Q: The target is a bacterial PIN domain-containing protein: MKFLLDSVICIDHFNGIDAATDFIRGEKESSLISVITRAEVLTGFGDDIPRDVFALLDALPHLPIERETADHAALLRQRYHWKLPDAFQAALALQYDCKLVTRNTKDFDPERHGFVIVPYRT

The starting binder is a nanobody, numbered sequentially along its chain: QVQLVESGGGLVQAGDSLRVSCAGSGFTFRRYLMGWFRQAPGKEREFVASIDSGGSTYYADSVRGRFTISRDNAESMMYLQMNSLKPEDTAVYYCAAAFYLGTLVIRLSEVRYWGQGTQVTVSS

Here is the predicted structure of the unmutated complex.
């Protein structure tokens, strides 16, 4: 099983939330990110991004965003009214047969969306 | 260029079995929810069955228990095994590729790629 990490999981890890660190450490060989997660995480650090942020992000495989991904995301956004970055994360998870790992249950209810995993609560 | 090419249609007797195939090329087959539609003369094209990349299936009520959909992602192939055929199964059968949007039911407006169709005729 492959895990597509939403940005909130990486952000929690860098904010010192042990549950996030434990998930990433325990599932590192099965975990991936997208360029969306990468951009959202980096945005949170301003001008002085620590080297260990790049070290973690660079160590994870990145799923590409392609024209088919964009088409899929557009239809998901129309159906569920998700913000476009969230619709891309969903499209990537569905297209690459991954579980989207997130705490965003407002948009990604795991009871409604079988591709969603909520790994911990804060 | 994207292509979906159906084969294996033909004329059979009621109660017979038939297997139709769909070969996909020019796109990333495993990323799509694949399905079969059919269209009888003078009628609207209707959903028959679907299968996602992971092998989960869904069937229209009229074919459930008689038809079996399958796929081979490595070969970019989809199949429909049709058993216990009835005259009302007579139609052109179309291969369809769509994106999964939360259900295995594919709406006509959601189909991104269509095949040209293969004729299945079931005589009494």

How does it sit?

A: All structures and binding effects here are computed, not measured. The binder lies against a mostly helical surface. Its CDR1 residues Arg31 and Tyr32 meet the target around Glu68, while CDR3 covers the target's Asp71, His72, Leu75, Leu76 and Arg79. This design is the first reference, and each step alters the current reference.

Q: What does Phe99Tyr + Tyr100Leu + Leu101Gln + Arg112Ser do in CDR3?

A: Phe99 rests on the target's Glu68, Asp71 and His72, Tyr100 on His72 and Leu94, and Leu101 on Leu75 and Leu76, while Arg112 pairs with Asp71. The variant is predicted to bind far worse. It has no reliable placement, and no single substitution can be blamed.

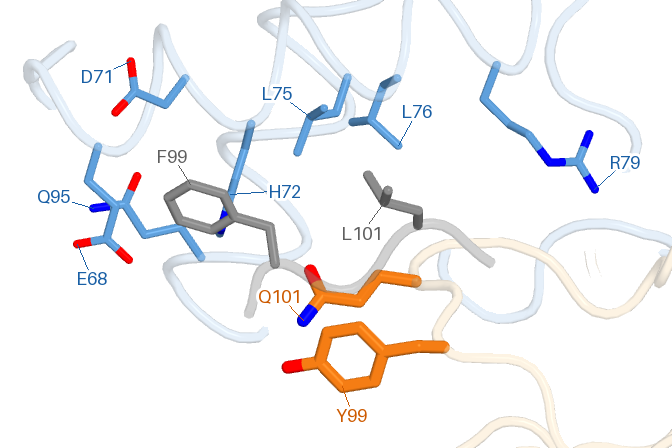
Leu101Gln and Phe99Tyr near target Glu68, His72 and Leu75, with old side chains gray, new ones orange and target residues blue. Dashes in these pictures mark polar contacts in a single prediction; the description keeps to bonds found in a majority of the models.

Q: And Tyr32Gly + Phe99Leu + Leu101Gly + Arg112Gly?

A: Besides those CDR3 contacts, this involves Tyr32, which hydrogen-bonds to the target's Glu68. Predicted affinity is much lower. The binding mode becomes uncertain, plausibly because glycines remove contact surface and loosen the loops.

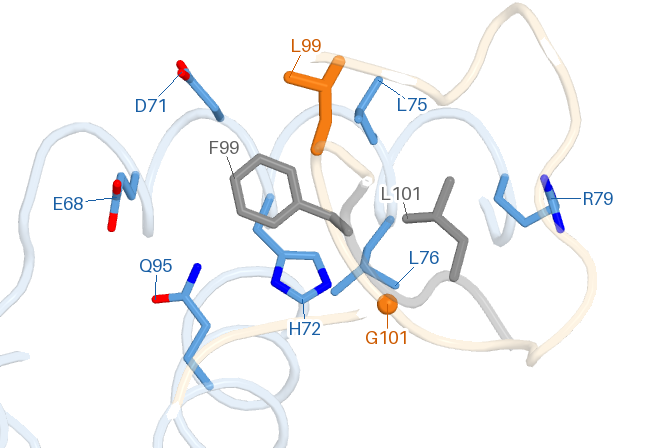
Phe99Leu and Leu101Gly, overlaid on the earlier pose, near target His72, Leu75 and Leu76.

Q: What about Leu101Ile alone?

A: Leu101 nestles against the target's Leu75 and Leu76, and its backbone hydrogen-bonds to Tyr80. Predicted binding is essentially unchanged, so the reference stays. Isoleucine keeps that bond and Leu76 but trades Leu75 for Arg79. Elsewhere, Arg31 loses its salt bridge to target Glu68, and Arg112 its packing against Asp71. A similarly sized aliphatic side chain seems acceptable here.

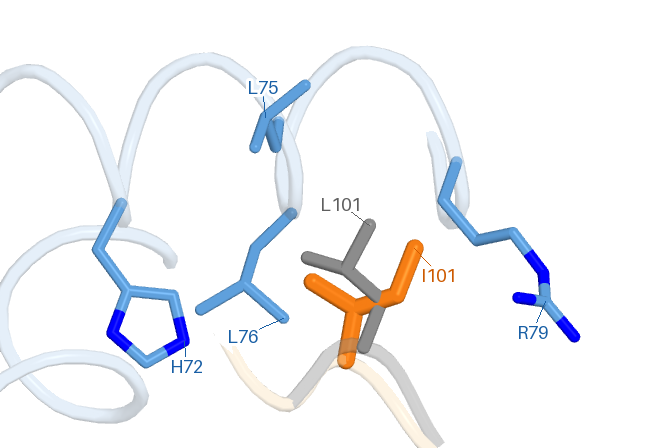
Leu101Ile beside target Leu75, Leu76 and Arg79.

Q: How does Tyr32Lys + Phe99Ala + Leu101Pro + Glu110Asp fare?

A: Tyr32, Phe99 and Leu101 span the target from Glu68 to Tyr80, and CDR3's Glu110 forms a salt bridge with its Arg79. This variant ranks far lower. No dependable pose emerges. Lost rings, a constrained backbone and a shorter acid could each contribute.

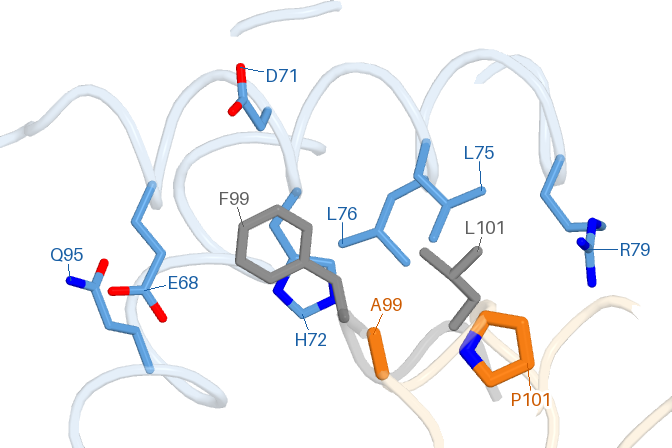
Leu101Pro and Phe99Ala near target Asp71, His72 and Leu75.

Q: What happens with Arg107Ala?

A: Arg107, in CDR3, sits near the target's Arg79, positive beside positive. The design ranks about level with the reference and is not carried forward. Alanine makes no lasting contact, suggesting that any repulsion here costs little.

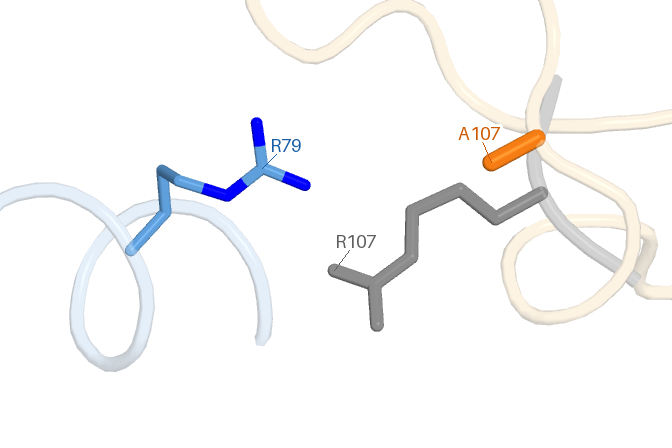
Arg107Ala near target Arg79.

Q: And Leu101Phe?

A: This replaces the leucine lying against target Leu75 and Leu76. The variant is predicted to bind more weakly. Its position is unresolved, but since isoleucine is tolerated, the ring is probably too bulky or the wrong shape.

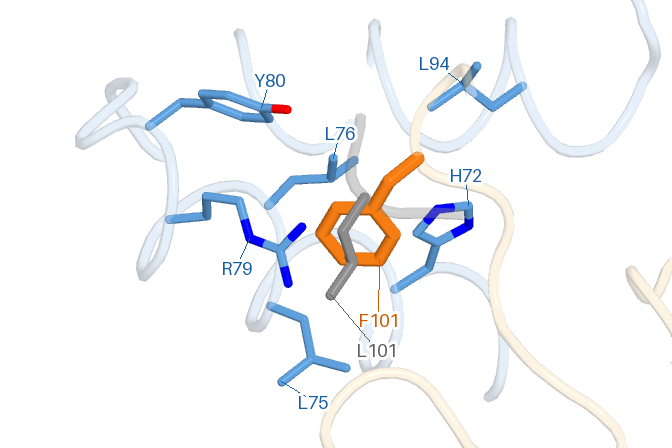
Leu101Phe among target Leu75, Leu76 and Tyr80.

Q: What does Phe27Arg do in CDR1?

A: Phe27 only grazes the target's Glu68. Predicted affinity stays about the same, and the reference stands. The arginine finds no steady partner, and Arg112 stops packing against target Asp71. A nearby acid apparently does not guarantee a salt bridge.

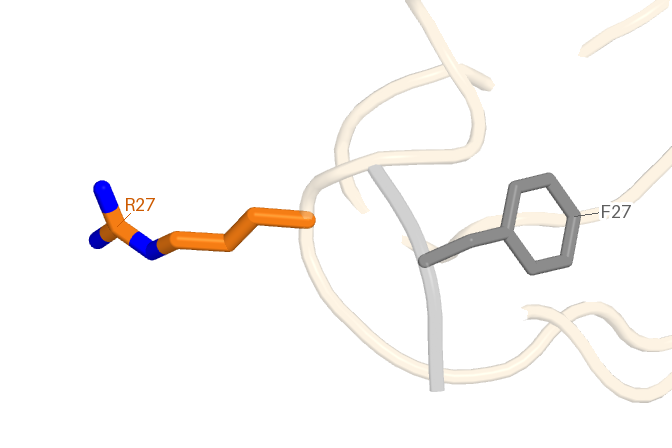
Phe27Arg, with the old binder overlaid on the new pose and no target residue close enough to draw.

Q: How about Phe99Lys?

A: Phe99 lies across the target's Glu68, Asp71 and His72. Predicted binding is sharply reduced. No convincing pose remains. Despite the neighboring acids, a flexible, charged side chain seems a poor replacement for the flat ring.

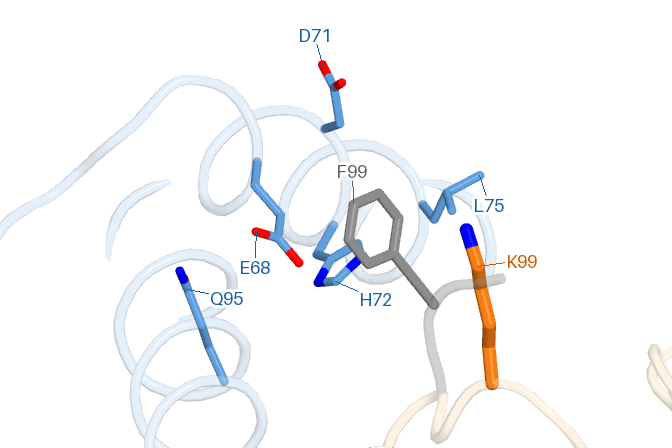
Phe99Lys facing target Glu68, Asp71 and His72.

Q: What comes of Arg31Trp + Thr103Ile + Arg107His + Arg112Leu?

A: Arg31 forms salt bridges with target Glu66 and Glu68, lies against Gln95 and Tyr96, and hydrogen-bonds to the latter. In CDR3, Thr103 brushes target Arg79, Arg107 is near it, and Arg112 pairs with Asp71.

The combination is predicted to bind better and becomes the reference. Trp31 covers Arg31's former partners and hydrogen-bonds to the Gln95 backbone. Ile103 still skims Arg79, His107 has no steady partner, Leu112 just reaches Leu75, and Phe99 no longer rests on Glu68. New packing may outweigh the lost salt bridges, though this step cannot divide the credit.

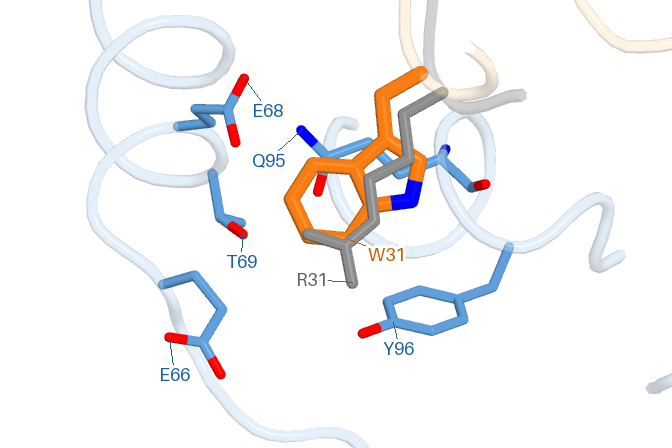
Arg31Trp against target Glu66, Glu68, Gln95 and Tyr96.

Q: And Arg30Val?

A: Arg30, in CDR1, has no persistent contact with the target. Predicted affinity is higher, and this becomes the reference. Valine has no such contact either, so the interface does not explain the gain.

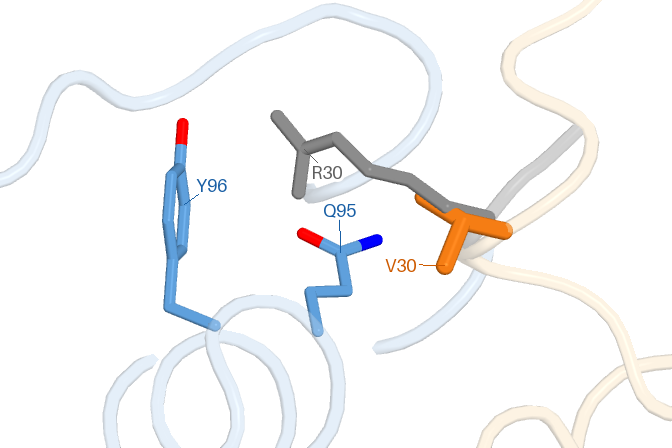
Arg30Val, with target Gln95 and Tyr96.

Q: What does Trp31Tyr + Leu101Pro + Gly102Asp + Glu110Asp do?

A: Trp31 covers the patch around target Gln95, Leu101 meets Leu75 and Leu76, Gly102 grazes Tyr80, and Glu110 pairs with Arg79. The result ranks far below the reference. It lacks a trustworthy pose, perhaps because both loops are disturbed together.

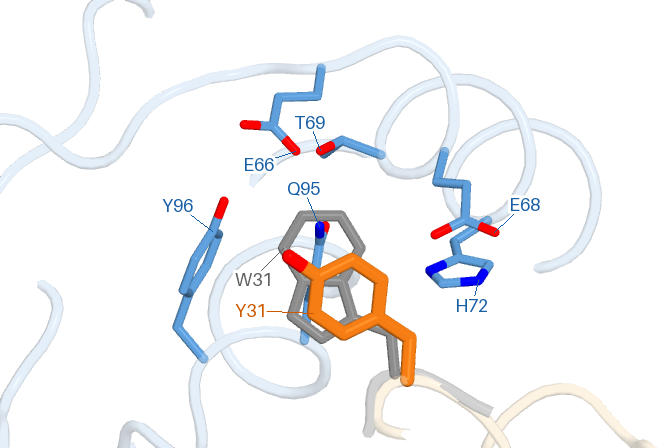
Trp31Tyr near target Glu66, Glu68, Gln95 and Tyr96.

Q: How does Phe27Pro + Trp31Phe + Leu101Ile + Ile103Glu compare?

A: Phe27 and Ile103 lightly touch target Glu68 and Arg79 respectively, while Trp31 and Leu101 hold their patches. The variant is predicted to bind much more weakly.

Phe31 keeps the packing but cannot make tryptophan's hydrogen bond. Ile101 shifts toward Arg79, and Pro27 and Glu103 find no stable partners. At target Glu68, Phe99 regains contact, but Thr28 loses a backbone hydrogen bond and Tyr32 its packing. Glu110's salt bridge also goes. These scattered losses may add up.

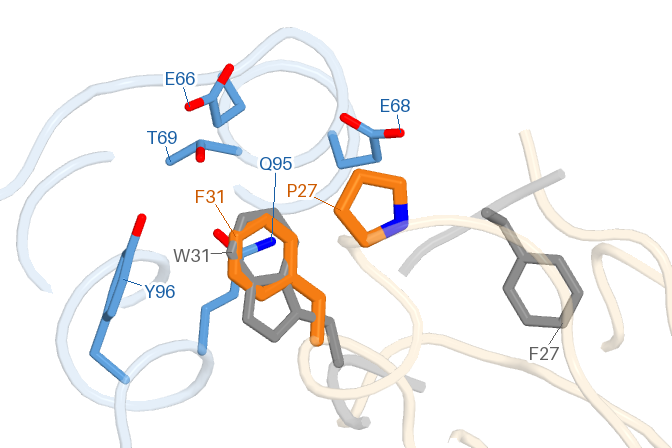
Trp31Phe and Phe27Pro, with target Glu68, Gln95 and Tyr96.

Q: What about Trp31Arg, restoring the starting residue?

A: Trp31 spreads over target Glu66, Glu68, Gln95 and Tyr96, bonding to the Gln95 backbone. Predicted binding is greatly reduced. That is despite arginine recovering its salt bridges and Tyr96 hydrogen bond, and Leu101 gaining a backbone bond to target Arg79. This isolates tryptophan's value: its broad ring and hydrogen bond probably suit the patch better than charge pairs, which must compete with water.

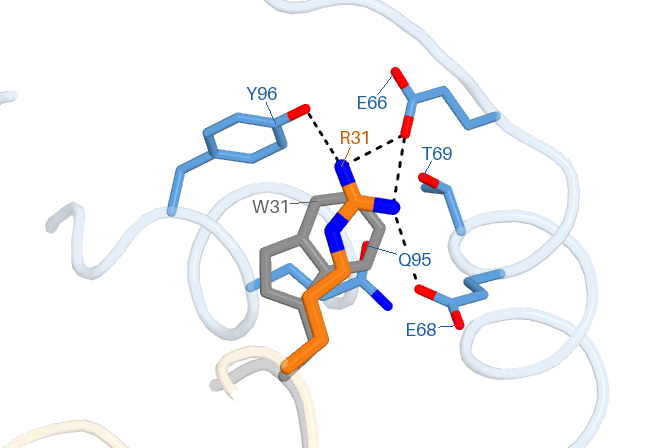
Trp31Arg beside target Glu66, Glu68, Gln95 and Tyr96.

Q: And Tyr32Phe?

A: Tyr32 both leans on and hydrogen-bonds to the target's Glu68. The variant is predicted to bind worse. Phenylalanine keeps the packing, and Phe99 returns to Glu68, but the hydrogen bond is gone, so the hydroxyl likely matters.

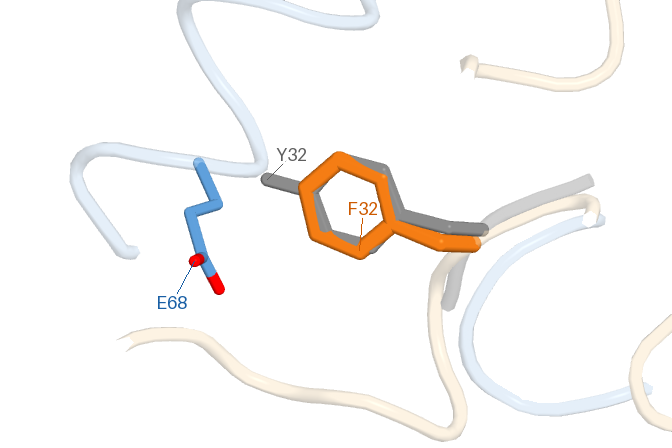
Tyr32Phe next to target Glu68.

Q: What happens with Trp31Phe + Phe99Leu + Tyr100His + Glu110Tyr?

A: Trp31 covers the target's Gln95 patch, Phe99 its Asp71 and His72, and Tyr100 its His72 and Leu94, while Glu110 pairs with Arg79. Predicted affinity is far lower. The pose is too uncertain to interpret, though smaller side chains and a lost charge pair are plausible causes.

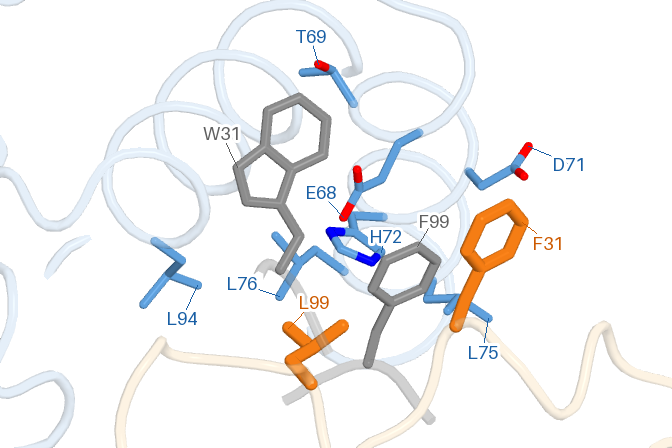
Phe99Leu and Trp31Phe near target Glu68, Asp71 and His72.

Q: Which design comes out best overall?

A: The one carrying Arg30Val + Arg31Trp + Thr103Ile + Arg107His + Arg112Leu. It is predicted to bind far better than the start, with moderate confidence in the interface. Its sequence is: QVQLVESGGGLVQAGDSLRVSCAGSGFTFVWYLMGWFRQAPGKEREFVASIDSGGSTYYADSVRGRFTISRDNAESMMYLQMNSLKPEDTAVYYCAAAFYLGILVIHLSEVLYWGQGTQVTVSS

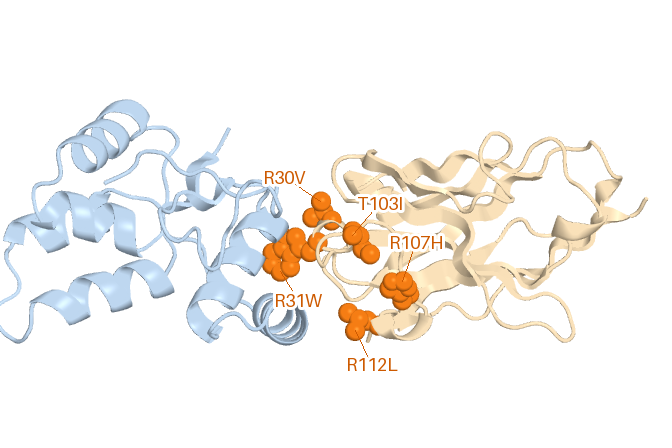
The final complex, with the target pale blue, the binder pale orange and side chains differing from the start as orange spheres.

Q: What does this target want from a binder?

A: In CDR1, the predictions favor tryptophan at 31, covering the target's Glu66, Glu68, Gln95 and Tyr96, and tyrosine at 32, hydrogen-bonding to Glu68 alongside Thr28. Valine is preferred to arginine at 30, for unclear reasons.

In CDR3, they favor phenylalanine at 99 over the target's Asp71 and His72, and leucine or isoleucine at 101 against Leu76. Tyr100 and Glu110 also carry the interface, reaching target His72, Leu94 and Arg79, but neither is varied alone.

The predictions argue against phenylalanine at 32 or 101, changing several core contacts at once, and placing positive charge at 31 or 99 merely because the target has acids nearby.